Scientist: One arginine of the target, the flagellar export protein FliJ from Hyphomicrobiales, meets both an aspartate and the only tryptophan of our starting minibinder.

The target is: MDRKSLGKMIAVQSLMKARLEMAISGLANALAGIEAENGELLAMLDRRYEGQAAFVDPAAILTRINANMRRKELLEQELANQRQALLQTSRRTELLEGRMVDLGQAMERKMQAEVIEEFGASRPSSSSGLSRGSADLCVNPPGRRSSGQARG

The starting binder is: MDELERLLETPDPDNVDPVLDLMLDVLREILDPGSDDDDGDVAERIAAAEEANDALWDLFLRS

The predicted pose of the binder on its target:
């Protein structure tokens, strides 16, 4: 498997992960909304028993609470499913990233071995073909006084 | 999506790049905030993408 294909596969897993995280966040928000509505519905029942909201049908309130509990159960199952998919995507990404690191290290070792063999074949024991240093300084001659000549 | 499913049904283990490119396009379309905003339709598209990703993973491991 080459480096380009491995990088594309990592990108695929990253986009999958981003979408799964958005879906999980949406499901968590929906569940919080169901719990908040059920809290309001229970508060309406409490006012009904205290005689403050006699116009509210308690059977309708209980029916809505029960429907919300069934909907909550379905969303909790979907959230668990999406979290399992996210864990799998994360494990796949870790495996691919490890392979990418291994590939990069193998390529670097191969390139270093090729450089060493080239030097051994064409320049025995020489540490550098770039031994020429620049001894040229800028225009100022050495030994002149450092007084404030010609600024500007 | 239909082209991606077709390629995954008749996989070429020597040439996974077209499958990878199609999968990237599908996922980028799903992540586009302006294309679809219905939670039900999005959930179906995510499920289809997850199935394609599993098939792609199996193809990738065998290549």
């Amino acid at each position: 498997m080459d480096r380009k294909s491995l990088g594309k596969m990592i990108a695929v897993q990253s986009l999958m992960k981003a979408r799964l995280e958005m879906a999980i966040s949406g499901l968590a928000n929906a569940l919080a909304g169901i719990e908040a509505e059920n809290g309001e519905l229970l508060a309406m029942l409490d006012r009904r028993y205290e005689g403050q909201a006699a116009f509210v049908d308690p059977a309708a309130i209980l029916t809505r609470i029960n429907a919300n509990m069934r909907r909550k159960e379905l969303l909790e199952q979907e959230l668990a499913n999406q979290r399992q998919a996210l864990l799998q995507t994360s494990r796949r990404t870790e495996l691919l990233e490890g392979r990418m690191v291994d590939l990069g290290q193998a390529m670097e070792r191969k390139m270093q071995a090729e450089v060493i063999e080239e030097f051994g074949a064409s320049r025995p024991s020489s540490s550098s073909g770039l031994s020429r240093g620049s001894a040229d300084l800028c225009v100022n001659p050495p030994g002149r006084r450092s007084s404030g000549q010609a600024r500007g | 999506m239909d082209e991606l499913e077709r390629l995954l049904e008749t996989p070429d283990p020597d040439n996974v790049d077209p499958v990878l490119d199609l999968m990237l396009d599908v996922l980028r379309e799903i992540l586009d905030p302006g294309s679809d905003d219905d939670d039900g339709d999005v959930a179906e598209r995510i499920a289809a993408a997850e199935e394609a990703n599993d098939a792609l993973w199996d193809l990738f491991l065998r290549s």

Colleague: That is target R92, on a largely helical surface facing the binder's second and third helices. Every structure and outcome we discuss is computed, and none is measured.

Scientist: Binder D54, in helix 3, forms a salt bridge with R92. Does D54→E gain or lose predicted affinity?

Colleague: It gains, and becomes the running best. The bridge persists, while binder L56 eases away from target M9 and V12. The longer glutamate may reach the arginine more comfortably.

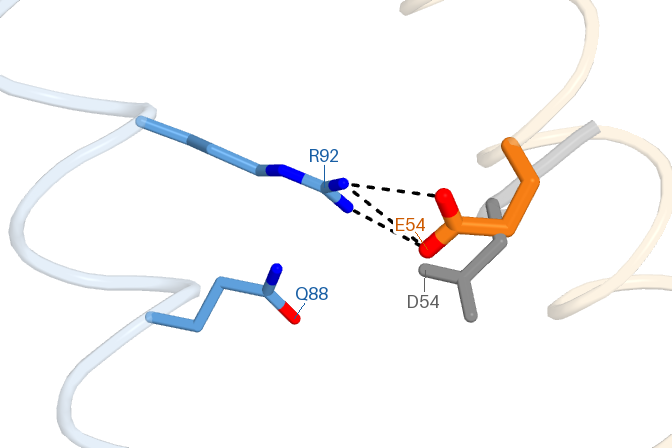
D54→E with target Q88 and R92, showing the old side chain in gray, the new in orange and target residues in blue. The close-ups each come from a single predicted structure, whose polar contacts are dashed; the text follows the consensus of the predictions, so the two can differ.

Scientist: Binder L20, in helix 2, rests against target S5, K8 and M9. True or false: L20→Y weakens predicted binding.

Colleague: True. Tyrosine keeps those neighbors and adds target M1, but its rigid ring probably fits less neatly than leucine.

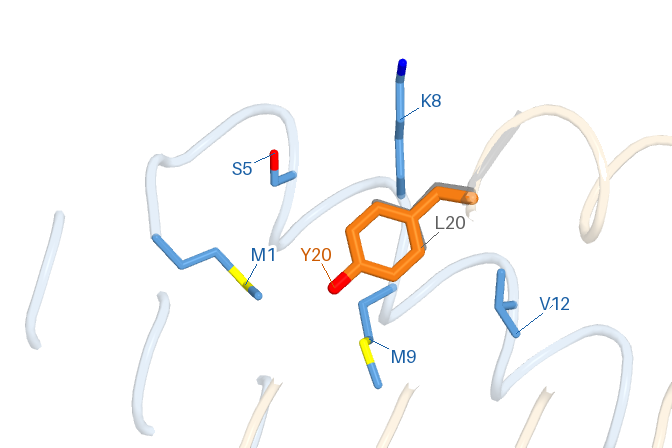
L20→Y with target M1, S5, K8, M9 and V12.

Scientist: The binder's last residue, S63, grazes target R99. Is S63→E predicted to bind more strongly?

Colleague: No, it appears comparable, so we retain serine. Glutamate brushes target M1 and forms no salt bridge with R99.

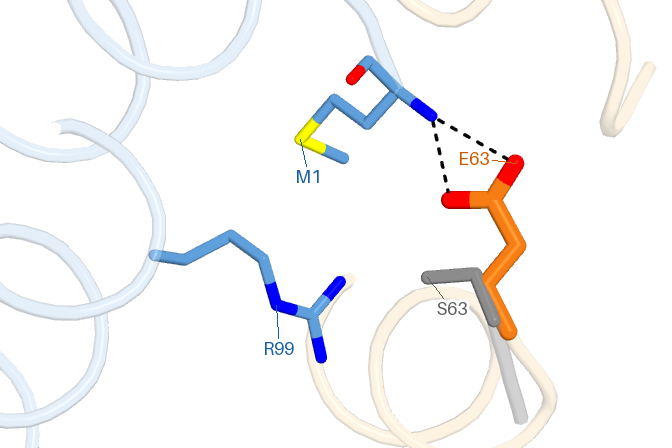
S63→E with target M1 and R99.

Scientist: Binder L56, in helix 3, now only skims target M9. Estimate what L56→F does to binding.

Colleague: It is predicted to impair it. The ring settles against target M1 and M9, while binder F60 loses M9. One phenylalanine may be crowding out the other.

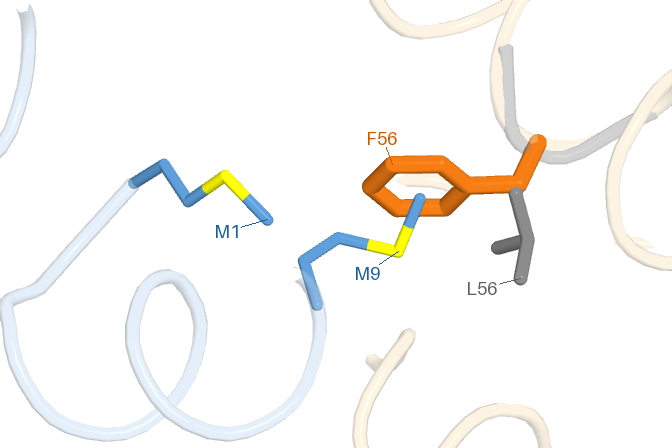
L56→F with target M1 and M9, the old binder overlaid on the new pose.

Scientist: Would you keep or drop L56→Q, at that same light contact?

Colleague: Either way; predicted binding doesn't shift, and leucine stays. Glutamine also just skims M9, suggesting that this position tolerates polarity better than an aromatic ring.

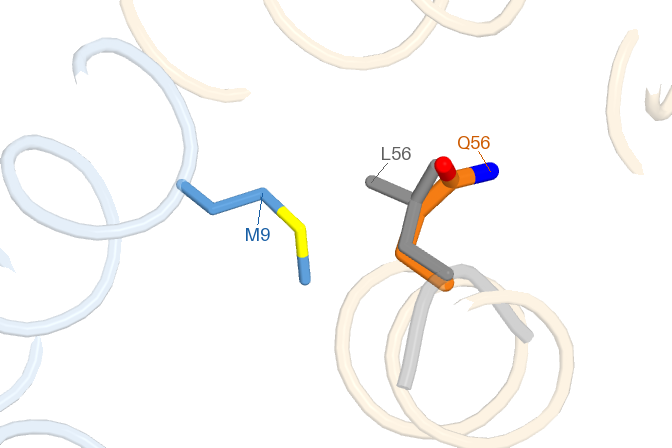
L56→Q with target M9.

Scientist: In helix 3, binder N53 hydrogen-bonds to target Q13 and touches M16, while F60 lies against target L6, M9, L96 and R99. Does N53→H + F60→N gain or lose affinity?

Colleague: It loses heavily in the prediction, and the binder cannot be placed reliably. Stripping a ring from that mostly hydrophobic patch is a plausible cause, but the histidine could also contribute.

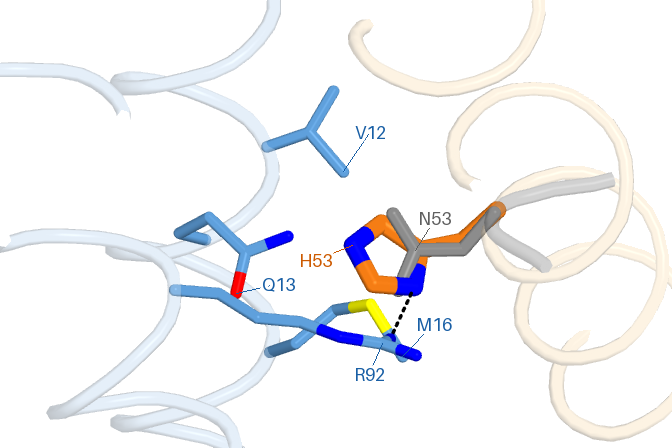
N53→H with target V12, Q13, M16 and R92.

Scientist: Binder I46, in helix 3, leans on target R19, and S63 grazes R99. True or false: I46→Q + S63→F binds less well than the running best.

Colleague: True, as modelled. Both positions keep the same partners, so the contacts don't explain the loss or show which mutation is responsible.

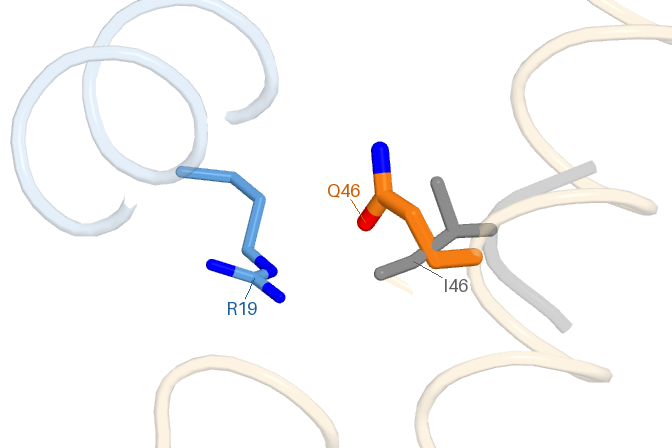
I46→Q with target R19.

Scientist: Binder L24, in helix 2, touches target K8, A11 and V12, and N53 meets Q13 and M16. Is L24→M + N53→S predicted to bind more strongly?

Colleague: Yes, and both mutations join the running best. Methionine lies against target K8 and L15, while serine keeps M16 without the Q13 hydrogen bond. Binder R28 picks up target L15 and F60 picks up L95, though binder L27 leaves V12 and W57 leaves M9. A flexible methionine and a smaller serine may let the helices settle differently, but neither can be credited alone.

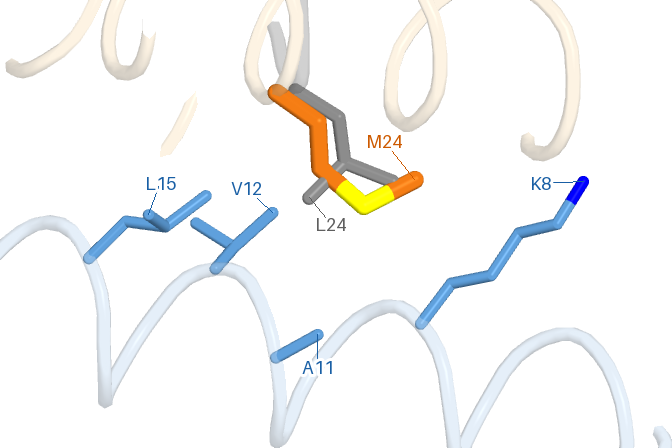
L24→M with target K8, A11, V12 and L15.

Scientist: Binder W57, in helix 3, covers target R92, L95 and L96. What is your estimate for W57→M?

Colleague: Predicted binding is impaired. Methionine keeps those partners and adds target M9, but binder F60 loses L95 and R99, and binder E50 loses its salt bridge with R19. The broad indole probably suits the arginine and leucines better than a thin chain does.

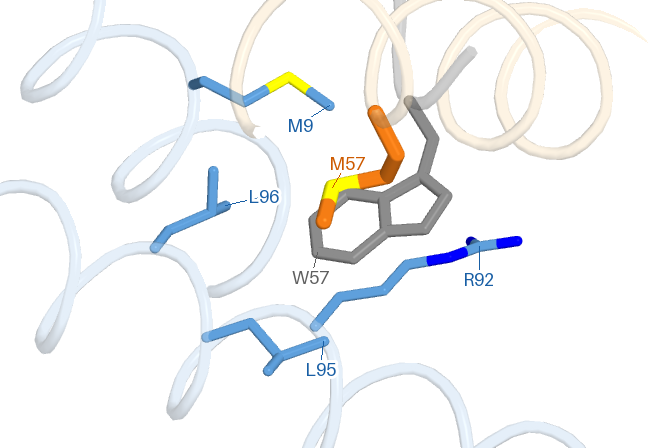
W57→M with target M9, R92, L95 and L96.

Scientist: Binder D2, in helix 1, has no lasting contact with the target. Keep or drop D2→E?

Colleague: Either way; computed binding is unchanged, so aspartate stays. Glutamate preserves the charge and makes no lasting contact either.

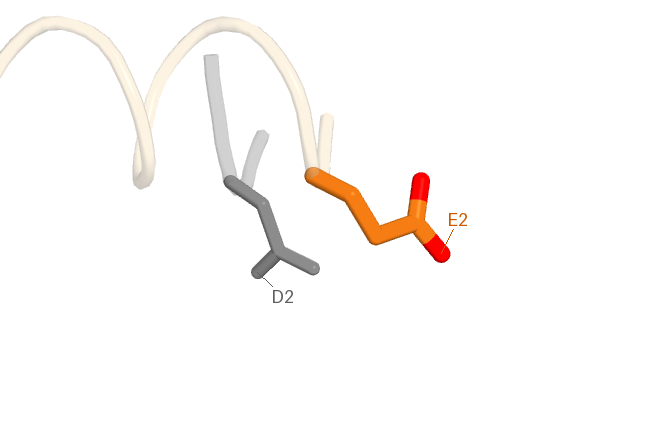
D2→E, with no target residue near enough to draw.

Scientist: Binder V16, in helix 2, brushes target S5, and W57 covers R92, L95 and L96. Does V16→L + W57→M gain or lose affinity?

Colleague: The prediction is a large loss. Leucine reaches target M1 and methionine reaches M9, but L95 slips away from both binder M57 and F60. Removing tryptophan already hurts alone, and leucine evidently offers no rescue.

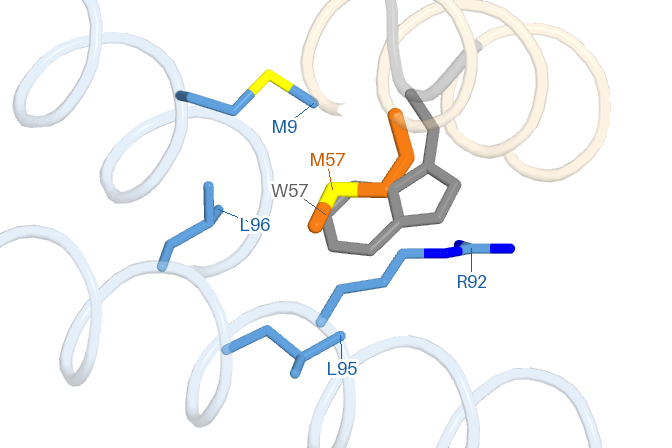
W57→M, from the mutant with V16→L, beside target M9, R92, L95 and L96.

Scientist: Binder L31, in helix 2, sits against target L15, A18 and R19. True or false: L31→I + W57→M, again replacing the ring over R92, weakens predicted binding.

Colleague: True, by a wide margin. Isoleucine trades target A18 for M22. Binder M57 and F60 both lack contact with L95, and E54 loses its bridge to R92. Tryptophan may help hold that whole cluster in place.

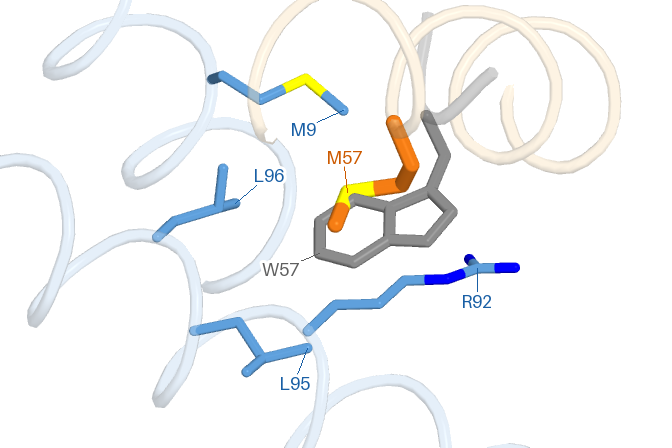
W57→M, from the mutant with L31→I, beside target M9, R92, L95 and L96.

Scientist: Binder D17, in helix 2, hydrogen-bonds to target S5 and forms a salt bridge with K8. Is D17→F predicted to bind more strongly?

Colleague: No, it appears far weaker, with no trustworthy docked arrangement. Phenylalanine can make neither polar interaction, and its bulk may also obstruct the fit.

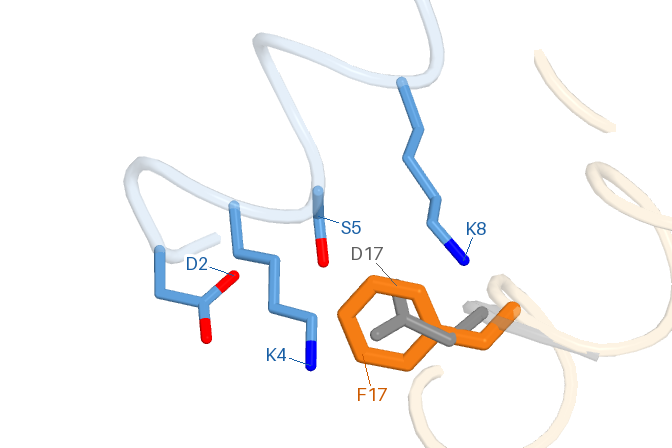
D17→F with target D2, K4, S5 and K8.

Scientist: Binder D32 sits in a loop, without a persistent target contact. Estimate the effect of D32→A.

Colleague: It likely maintains binding in the model, and isn't carried forward. Alanine also stays clear of the target, so that charge seems dispensable.

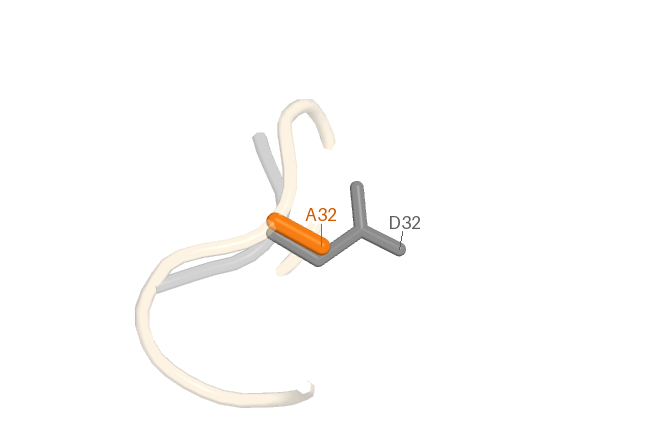
D32→A, with no target residue close enough to show.

Scientist: Binder P11 is in a loop off the interface, and I30, in helix 2, touches target R19. Keep or drop P11→A + I30→V?

Colleague: Either way; predicted binding holds level, and the running best stands. Alanine stays off the target and valine still reaches R19, which may be enough there. Binder F60 loses L95 at no evident cost.

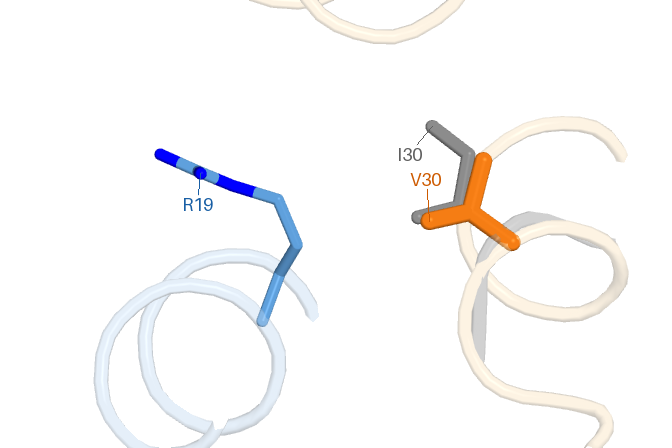
I30→V with target R19.

Scientist: Does L31→I alone gain or lose affinity, where leucine meets target L15, A18 and R19?

Colleague: Neither, by prediction, so leucine stays. Isoleucine keeps those partners and adds target M22, apparently an equivalent hydrophobic fit. That points to W57→M as the main liability in their combined mutant, although it doesn't explain why the pair fares so badly.

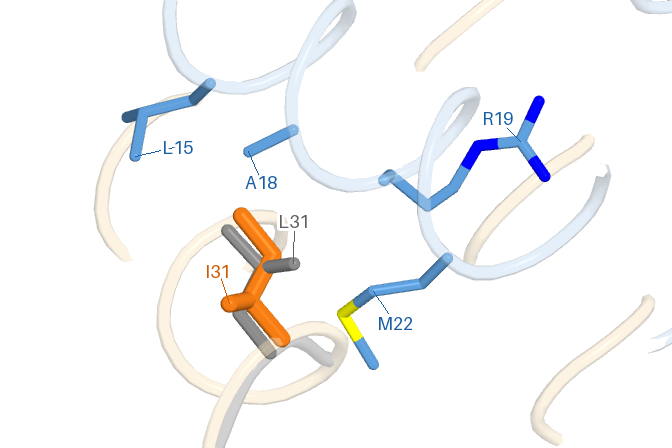
L31→I with target L15, A18, R19 and M22.

Scientist: Which design is best overall?

Colleague: The one carrying L24→M + N53→S + D54→E. It is predicted to bind better than the start, with a confidently modelled interface.

Its sequence is: MDELERLLETPDPDNVDPVLDLMMDVLREILDPGSDDDDGDVAERIAAAEEASEALWDLFLRS

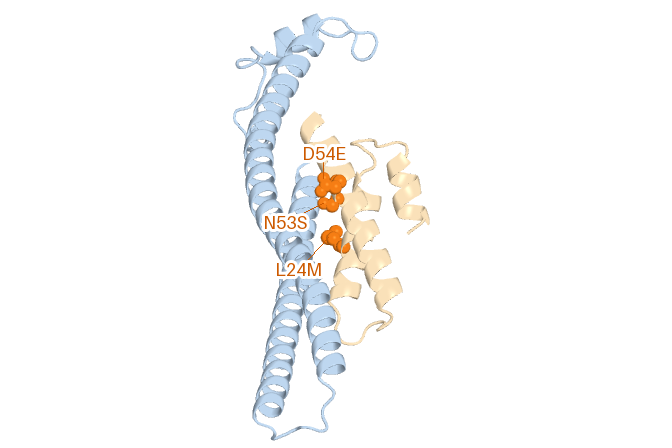
The final complex, with the target pale blue, the binder pale orange and side chains changed from the start as orange spheres.

Scientist: What does this target want from a binder?

Colleague: The predictions favor a hydrophobic face bordered by acids. Binder D17 and D21 pair with target K8, E50 with R19, and E54 with R92, where glutamate outperforms aspartate. Along helix 2, aliphatic L20, M23, M24, L27 and L31 cover the target's helix from S5 to R19, with M24 favored in company with a small serine at binder 53. On helix 3, W57 supplies a broad ring over target R92, L95 and L96, and F60 lies across the neighboring hydrophobic patch, though its role isn't tested alone.

The predictions argue against shrinking W57 to methionine, or putting aromatic rings at binder 17, 20 or 56. Those changes all lower predicted affinity, even where they reach additional target residues.